Designing an antibody Fv against a Microbotryum protein

The target was the Microbotryum protein BZ3500_MvSof-1268-A1-R1_Chr1-3g01718, or possibly one domain of it: MLMGSLDCLSHGLKLPATAQLVYCSGQIHSENGPGGTVVVQGSTADKTKMIIGNLEKVLKAGGSSLTQLVKVNIYITSFDFFGEMNEIYNELIPNPKPPRTCVCVKDLPFGAQIEIECTGWTED

The starting Fv, numbered sequentially along each chain, was: VH: EVQLQQSGPELVKPGASVKISCKASGYNVTQYSMNWMKQSPEKSLEWIGEIDFGSGKTTDNQKFKAKATLTVDKSSSTAYMQLKSLTSEDSAVYYCARYSFRYWGQGTSVTVSS VL: DIVLTQSPASLAVSLGQRATISCRASESVSLSKVSFLQWYQQKPGQPPKVLIYAASKLESGVPARFSGSGSGTDFSLNIHPVEEDDIAMYFCQQTYKTPYTFGGGTKLEIK

Computed backbone of the complex, before any changes:
Amino acid sequence: MLMGSLDCLSHGLKLPATAQLVYCSGQIHSENGPGGTVVVQGSTADKTKMIIGNLEKVLKAGGSSLTQLVKVNIYITSFDFFGEMNEIYNELIPNPKPPRTCVCVKDLPFGAQIEIECTGWTED
Amino acid sequence: EVQLQQSGPELVKPGASVKISCKASGYNVTQYSMNWMKQSPEKSLEWIGEIDFGSGKTTDNQKFKAKATLTVDKSSSTAYMQLKSLTSEDSAVYYCARYSFRYWGQGTSVTVSS
Amino acid sequence: DIVLTQSPASLAVSLGQRATISCRASESVSLSKVSFLQWYQQKPGQPPKVLIYAASKLESGVPARFSGSGSGTDFSLNIHPVEEDDIAMYFCQQTYKTPYTFGGGTKLEIK
């Protein structure tokens, strides 16, 4: 049950007692190569697509999906990235939107500009 | 209301450089990239590159990397594209557009003639 | 680079009939069941005007006789019924990944 909403978020979500939770580690716009983990060059839009695509893979491995999100947390190193990131987020995250928090932080791993973590739900 | 206003037509000689402006208004320019496109009569639209207004960082189409330089002036909310070493193949209409390409400038015609 | 191939290159349609324009991508432009593909209308001396975004979503203020469909690599723009004001060039564009690319265009005429 969703509780109030804005264009990019709902104010709250309530789950039945039978729901299982899928906790996803935060994802940054990085890939593994021969020399280790590196952040992907490119637009804020491309970085956001990679991050959300990676979150979807984790959710699906846990039997969940982008339609079954409980909470999303977004960490950015500057609000200069917010508008373009938010447009991609709104396109990729299905309605109704889950509860969401976005904060500006000093640094992220490997010099990343954006990190997104989420919690999904599923039923047995 | 989002508006993108480009500088006027340019008539230039081969080998010269030209700098096209795109002044943005009606939104927080630092939160979006500005994109540049080329449209010649014989070719479809081509994406030249983008510049993040907030950071000044660019993502360039490799095809245009030696031809075009993208810059921004945050204080005037204006993006610039400089085209150098002009040839007749650079004659085209050039557009700016804000991501996600819903808002376009009116276009700037560049004509290179000897 | 993702190549977008439009067909036909030109199309003549009677008023009131259906026009269908195809756009095929050389690789998928979809992520999480969302397609990063737009359709534009361009009239002489004007910038492109977005009609459809995300393959099938109608831009605000665009008449409902325009519609888009497709996913992955195969997309279509439909105009039904065709009106005289629809004489223009039409382009598809992918914004799935840089470099962003456009289709070669389709000229729509009234016969």
């Amino acid at each position: 049950m969703l509780m109030g909403s804005l264009d990019c978020l709902s104010h709250g979500l309530k789950l039945p007692a039978t729901a299982q939770l899928v906790y996803c580690s935060g994802q940054i716009h990085s890939e593994n190569g021969p020399g280790g983990t590196v952040v992907v060059q490119g637009s804020t839009a491309d970085k956001t697509k990679m991050i959300i695509g990676n979150l979807e893979k984790v959710l699906k491995a846990g039997g969940s999906s982008l339609t079954q999100l409980v909470k999303v947390n977004i960490y950015i190193t500057s609000f200069d990235f917010f508008g373009e990131m938010n447009e991609i987020y709104n396109e990729l995250i299905p309605n109704p939107k889950p509860p969401r928090t976005c904060v500006c932080v000093k640094d992220l791993p490997f010099g990343a500009q954006i990190e997104i973590e989420c919690t999904g739900w599923t039923e047995d | 209301e989002v508006q993108l206003q480009q500088s006027g037509p340019e008539l230039v000689k081969p080998g010269a450089s030209v700098k096209i402006s795109c002044k943005a208004s009606g939104y927080n320019v630092t939160q979006y990239s500005m994109n540049w496109m080329k449209q010649s009569p014989e070719k479809s639209l081509e994406w030249i590159g983008e510049i993040d207004f907030g950071s000044g960082k660019t993502t360039d189409n490799q095809k245009f990397k030696a031809k075009a330089t993208l810059t921004v002036d945050k204080s005037s909310s204006t993006a610039y594209m400089q085209l150098k070493s002009l040839t007749s193949e650079d004659s085209a209409v050039y557009y700016c557009a804000r991501y996600s390409f819903r808002y376009w400038g009116q276009g700037t015609s560049v004509t290179v003639s000897s | 680079d993702i190549v977008l191939t439009q067909s036909p290159a030109s199309l003549a349609v009677s008023l009131g009939q259906r026009a269908t324009i195809s756009c095929r991508a050389s690789e998928s432009v979809s992520l999480s069941k969302v397609s990063f593909l737009q359709w534009y209308q361009q009239k002489p001396g004007q910038p492109p005007k977005v009609l459809i975004y995300a393959a099938s979503k109608l831009e605000s203020g665009v008449p409902a006789r325009f519609s888009g469909s497709g996913s992955g690599t195969d997309f279509s723009l439909n105009i039904h019924p065709v009106e005289e004001d629809d004489i223009a060039m039409y382009f598809c564009q992918q914004t799935y990944k840089t470099p962003y690319t456009f289709g070669g265009g389709t000229k729509l005429e009234i016969k």

All the structures and changes in binding that follow were predicted, and none was measured.

Should threonine in place of VH Glu50 and glutamate in place of VL Leu31 be adopted, the prediction ran, the target would be held far more weakly than by the starting design. Glu50 had rested against target Ser43, and Leu31 against target Lys49 and Leu92. The mutant could not be placed reliably, though a charge beside Leu92 may have spoiled a hydrophobic contact.

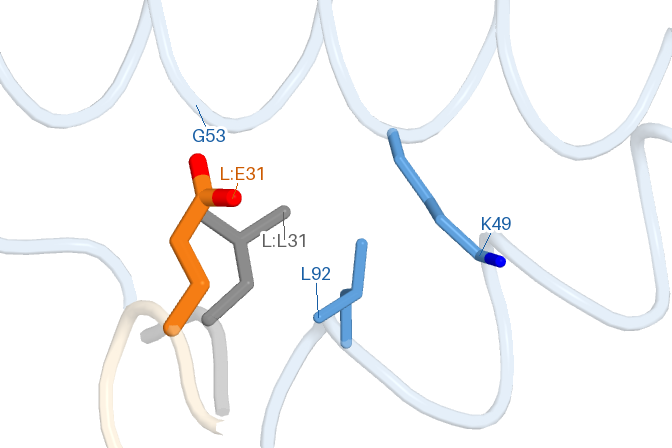
Glutamate in place of VL Leu31, overlaid on the earlier pose, with the old side chain gray, the new one orange and target Lys49, Gly53 and Leu92 blue. These views use one predicted model apiece and draw its polar contacts as dashes; the text follows the consensus of the predictions, so the two can differ.

Due to tyrosine in place of VH Glu50, arginine in place of VH Ser55 and lysine in place of VH Tyr99, the modelled interaction was badly undermined. No dependable structure emerged. Tyr99 had lain against target Ala45, Glu84 and Ile88, and a flexible lysine might replace that broad ring poorly.

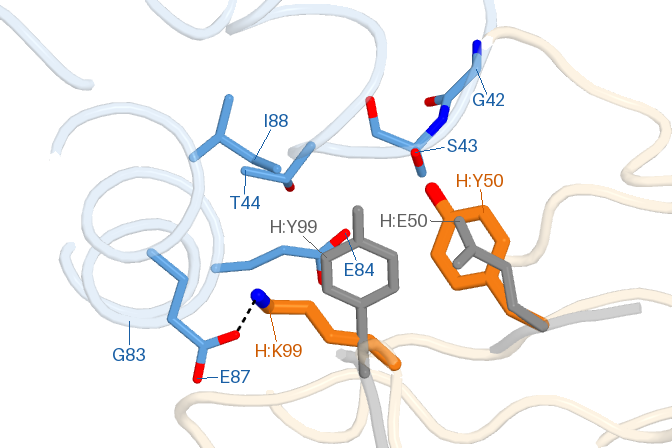
Lysine in place of VH Tyr99 and tyrosine in place of VH Glu50, with target Gly42, Ser43, Glu84 and Ile88.

Given phenylalanine in place of VH Tyr32 and arginine in place of VH Gly54, the mutant was expected to fall short of the running best. Phe32 kept the contacts with target Gly83 and Glu87 and added Glu84, while Arg54 formed a salt bridge with target Asp80. These gains did not explain the decline.

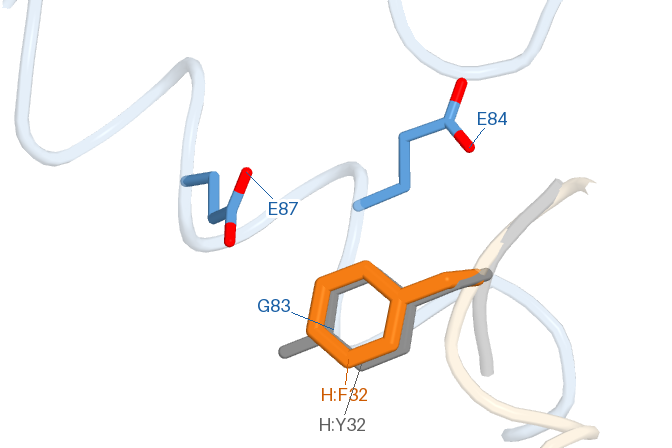
Phenylalanine in place of VH Tyr32, with target Gly83, Glu84 and Glu87.

With leucine in place of VH Gly54, asparagine in place of VH Ser55 and lysine in place of VH Tyr99, the predicted hold on the target was far weaker. The binding geometry was uncertain. Gly54 and Ser55 had only grazed target Asp80, so the loss of Tyr99 was again a suspect, though it was not tested alone.

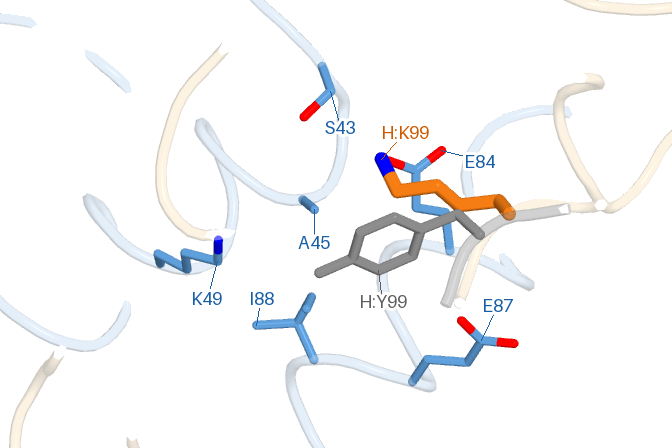
Lysine in place of VH Tyr99, with target Ala45, Lys49, Glu84 and Ile88.

Due to leucine in place of VH Ser55, tyrosine in place of VH Ser100 and glutamate in place of VL Phe36, the computed interaction suffered severely. No trustworthy pose was found. Ser100 had hydrogen-bonded to target Glu87, and Phe36 had covered target Lys49 and Leu92. Crowding at the first site or a buried charge at the second could have been responsible.

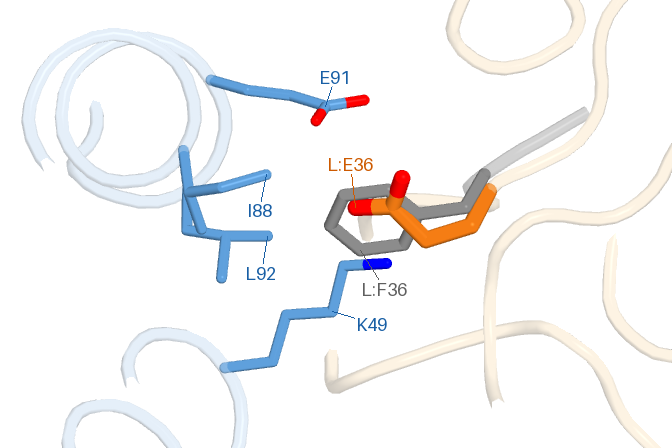
Glutamate in place of VL Phe36, with target Lys49, Ile88, Glu91 and Leu92.

Given lysine in place of VH Gly54, phenylalanine in place of VH Arg98 and proline in place of VL Val34, the mutant was expected to fall far short of the running best. Its position on the target was unresolved. Phenylalanine could not supply Arg98's salt bridge to target Glu87, and proline may have bent the loop where Val34 met target Glu91 and Leu92.

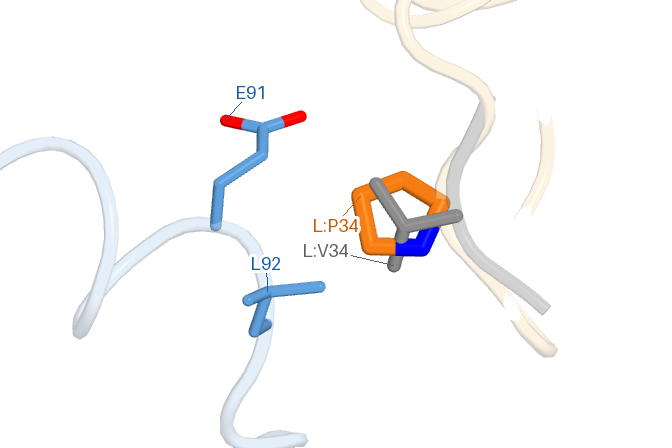
Proline in place of VL Val34, overlaid on the earlier pose, with target Glu91 and Leu92.

Should VH take asparagine in place of Gln31, isoleucine in place of Tyr32 and alanine in place of Tyr99, the target was predicted to be held much more weakly. There was no reliable complex to inspect. Gln31 had made a backbone hydrogen bond to target Glu84, and both tyrosines had leaned on the same helix, so removing their rings plausibly left it poorly covered.

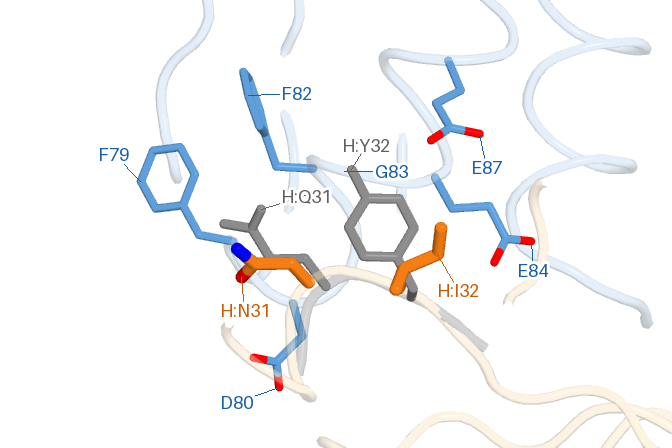
Asparagine in place of VH Gln31 and isoleucine in place of VH Tyr32, overlaid on the earlier pose, with target Gly83, Glu84 and Glu87.

Due to glutamate in place of VH Gln31, alanine in place of VH Ser33 and leucine in place of VL Lys33, the predicted interaction was undermined. Ser33 had hydrogen-bonded to target Glu84 through both backbone and side chain, whereas alanine hardly reached it. Glu31 made backbone bonds to target Gly83 and Glu84 but brought negative charge to an acidic surface. Either could have mattered, while VL position 33 stayed clear of the target.

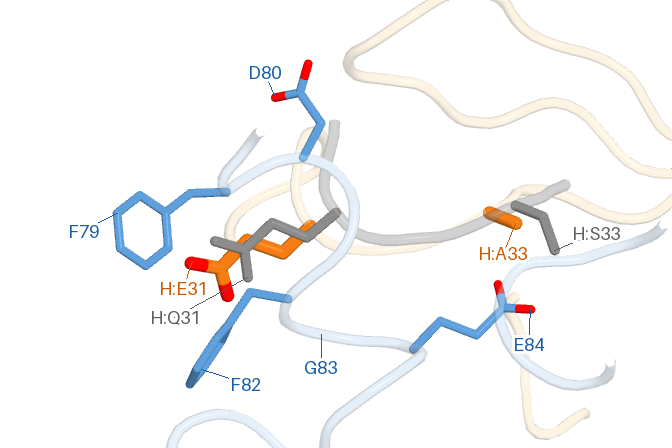
Glutamate in place of VH Gln31 and alanine in place of VH Ser33, with target Asp80, Gly83 and Glu84.

Given threonine in place of VL Tyr53 and lysine in place of VL Thr98, the mutant was expected to surpass the running best, and both mutations were carried forward. Thr98 had hydrogen-bonded to target Asp46. Lysine made a salt bridge there and bonded to target Ser43, which VL Tyr100 released. Elsewhere, VH Thr30 and Gln31 gained hydrogen bonds to target Asp80 and Gly83, respectively. Position 53 only brushed target Glu91 either way, making the lysine the likelier contributor.

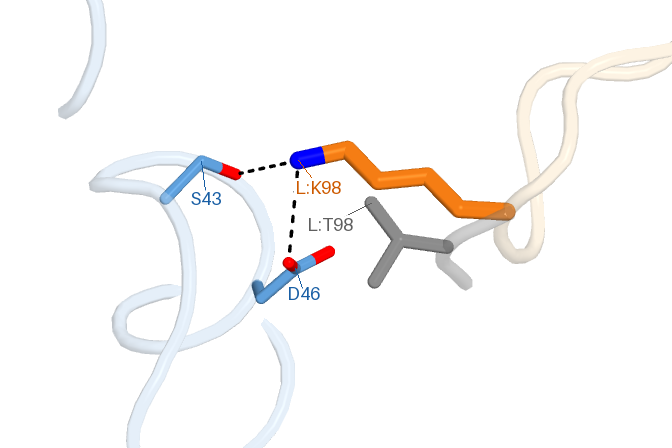
Lysine in place of VL Thr98, with target Ser43 and Asp46.

With proline in place of VH Gly54, valine in place of VL Phe36 and serine in place of VL Ala54, the target was predicted to be held more weakly than by the new running best. Pro54 settled against target Asp80, and Ser54 hydrogen-bonded to target Glu91. But the small valine left target Lys49 and scarcely reached Leu92, and VL Tyr96 lost its backbone bond to Lys49. The new contacts apparently could not compensate.

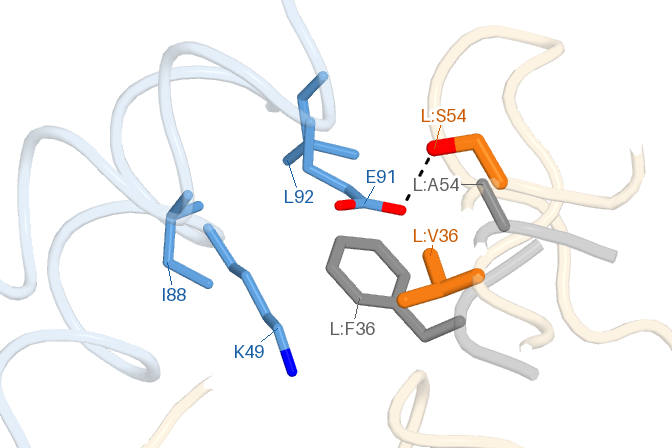
Valine in place of VL Phe36 and serine in place of VL Ala54, with target Lys49, Ile88, Glu91 and Leu92.

Due to proline in place of VH Thr30, lysine in place of VH Gln31 and valine in place of VL Ala54, the modelled interaction was greatly weakened. Proline gave up the hydrogen bond to target Asp80, and Lys31 touched Asp80 but lost the bonds to the backbone of target Gly83 and Glu84. Val54 gained contact with target Glu91, but that seemed a poor trade for the lost hydrogen bonds.

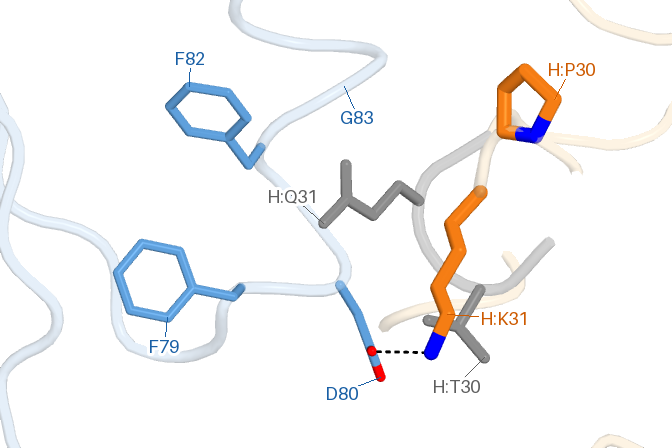
Lysine in place of VH Gln31 and proline in place of VH Thr30, with target Asp80, Phe82 and Gly83.

Given arginine in place of VH Gly54, phenylalanine in place of VH Tyr99 and methionine in place of VL Tyr100, the mutant was expected to trail the running best by a wide margin. Arg54 met target Asp80, while Met100 made no lasting contact. Phe99 retained target Ala45, Glu84 and Ile88 but lost Glu87. The Fv shifted and VH Arg98's salt bridge to Glu87 broke, which may have been the main cost.

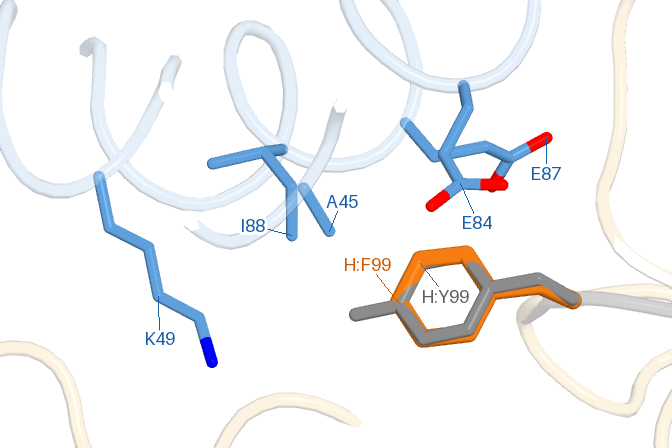
Phenylalanine in place of VH Tyr99, with target Ala45, Glu84, Glu87 and Ile88.

Should glutamine in place of VH Glu50, asparagine in place of VH Ser100 and arginine in place of VL Ser32 be adopted, the computed hold would be far weaker. The mutant had no convincing pose. Glutamine removed a like charge near target Glu84, but the serines had hydrogen-bonded to target Glu87 and Glu56, respectively, and larger side chains may not have fitted.

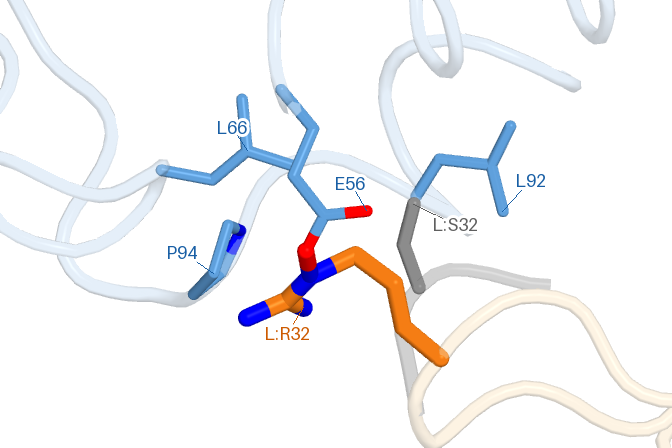
Arginine in place of VL Ser32, with target Glu56, Leu66, Leu92 and Pro94.

Due to arginine in place of VH Ser33 and phenylalanine in place of VH Tyr99, the predicted interaction was deeply undermined. No reliable arrangement appeared. Arginine's charge complemented target Glu84, but it was perhaps too long for a site where serine had bonded at close range. The missing Tyr99 hydroxyl could also have contributed.

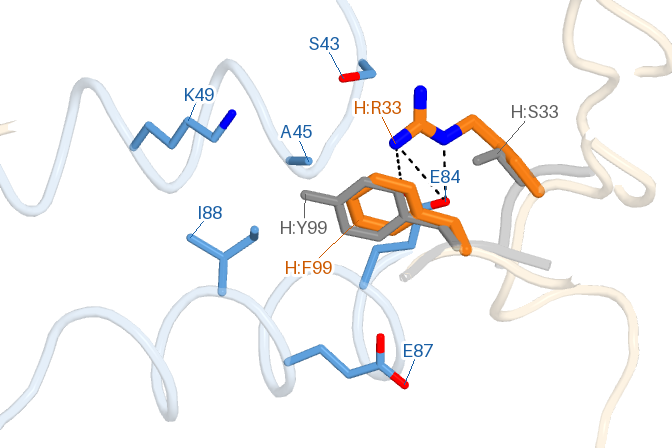
Phenylalanine in place of VH Tyr99 and arginine in place of VH Ser33, with target Ala45, Glu84, Glu87 and Ile88.

Given tyrosine in place of VH Glu50, tryptophan in place of VL Lys97 and serine in place of VL Lys98, the mutant was expected to surpass the running best, and all three mutations were kept. Tyr50 removed the like charge near target Glu84 and hydrogen-bonded to the backbone of target Gly42 and Ser43. Lys97 had made no steady contact, but tryptophan spread over target Val40, Asp46 and Met50. Ser98 exchanged the Asp46 salt bridge for hydrogen bonds, and VH Tyr99 gained a bond to target Lys49, although VH Thr30 and Gln31 lost the bonds they had acquired. Tyr50's earlier poor showing therefore probably reflected its companions.

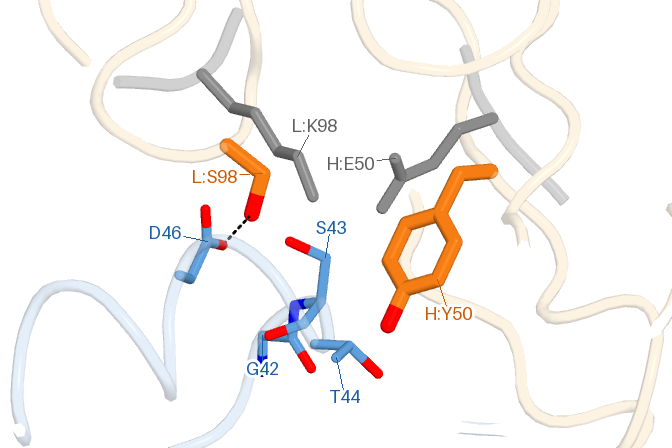
Tyrosine in place of VH Glu50 and serine in place of VL Lys98, with target Gly42, Ser43 and Asp46.

With phenylalanine in place of VH Tyr32, lysine in place of VH Arg98 and glycine in place of VL Lys33, the target was predicted to be held more tightly, and this mutant became the running best. Phe32 still lay against target Gly83, Glu84 and Glu87, Lys98 preserved the Glu87 salt bridge, and Gly33 stayed off the target. The contacts left the gain unexplained, but suggested that the ring and the positive charge were the features that mattered.

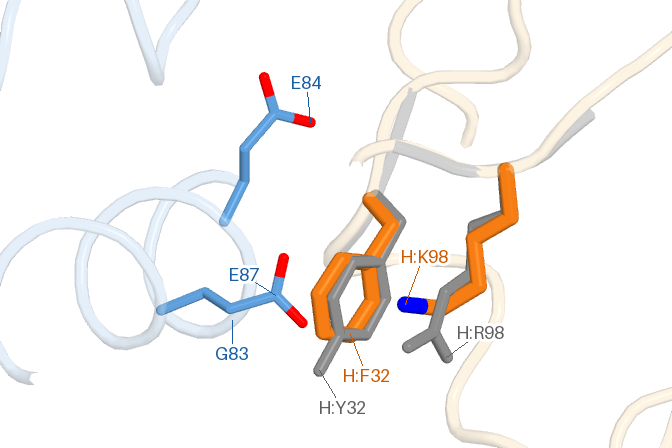
Phenylalanine in place of VH Tyr32 and lysine in place of VH Arg98, with target Gly83, Glu84 and Glu87.

Due to lysine in place of VH Thr30 and arginine in place of VL Trp97, the modelled interaction was weakened. Position 30 only skimmed target Asp80 before and after. Arg97 gave up tryptophan's packing against target Val40, Asp46 and Met50, and VH Tyr99 lost its bond to target Lys49. That partly hydrophobic patch appeared to prefer a broad ring to a charge.

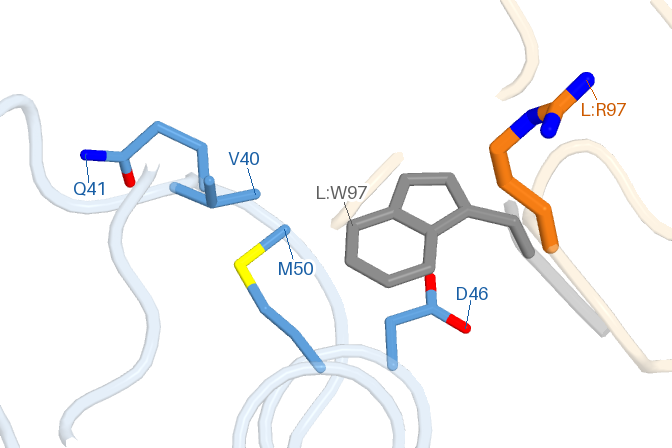
Arginine in place of VL Trp97, with target Val40, Asp46 and Met50.

The best design overall carried VH Phe32, Tyr50 and Lys98 with VL Gly33, Thr53, Trp97 and Ser98. It had a confidently modelled interface and was predicted to bind far better than the start. Its sequence was: VH: EVQLQQSGPELVKPGASVKISCKASGYNVTQFSMNWMKQSPEKSLEWIGYIDFGSGKTTDNQKFKAKATLTVDKSSSTAYMQLKSLTSEDSAVYYCAKYSFRYWGQGTSVTVSS VL: DIVLTQSPASLAVSLGQRATISCRASESVSLSGVSFLQWYQQKPGQPPKVLITAASKLESGVPARFSGSGSGTDFSLNIHPVEEDDIAMYFCQQTYWSPYTFGGGTKLEIK

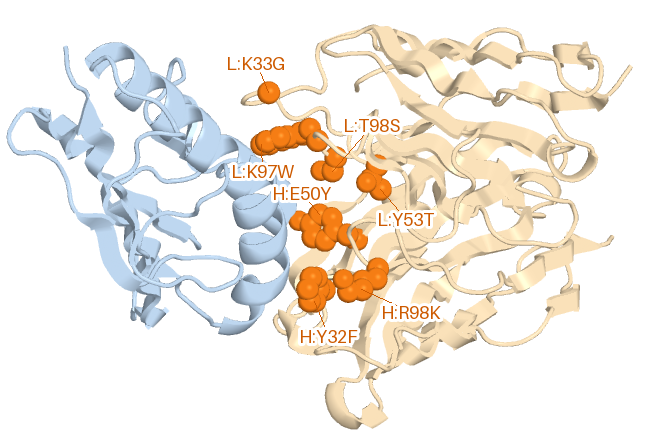
The final complex, with the target pale blue, the binder pale orange and side chains that differ from the start as orange spheres.

So what did this target want? Since mutations always came in groups, each preference remained an inference. Along the target's acidic helix at Glu84 and Glu87, the predictions favored VH Gln31 for backbone bonding, an aromatic ring at VH 32, a small hydroxyl at VH 33 and a positive charge at VH 98. They favored tyrosine at VH 99, between target Ala45, Lys49 and Ile88, and at VH 50, beside target Gly42 and Ser43.

On VL, the predictions favored hydrophobic Leu31, Val34 and Phe36 around target Leu92, tryptophan at 97 over target Val40 and Met50, and a hydrogen-bond donor at 98 for target Asp46. The final design also kept VL Ser32 bonded to target Glu56, VL Lys57 paired with target Glu91, and the backbone of VL Thr95 and Tyr96 bonded to target Lys49. The predictions argued against replacing VH Tyr99 or Gly54, putting charges on the hydrophobic contacts, or enlarging the hydrogen-bonding serines, even where an acidic target residue lay nearby.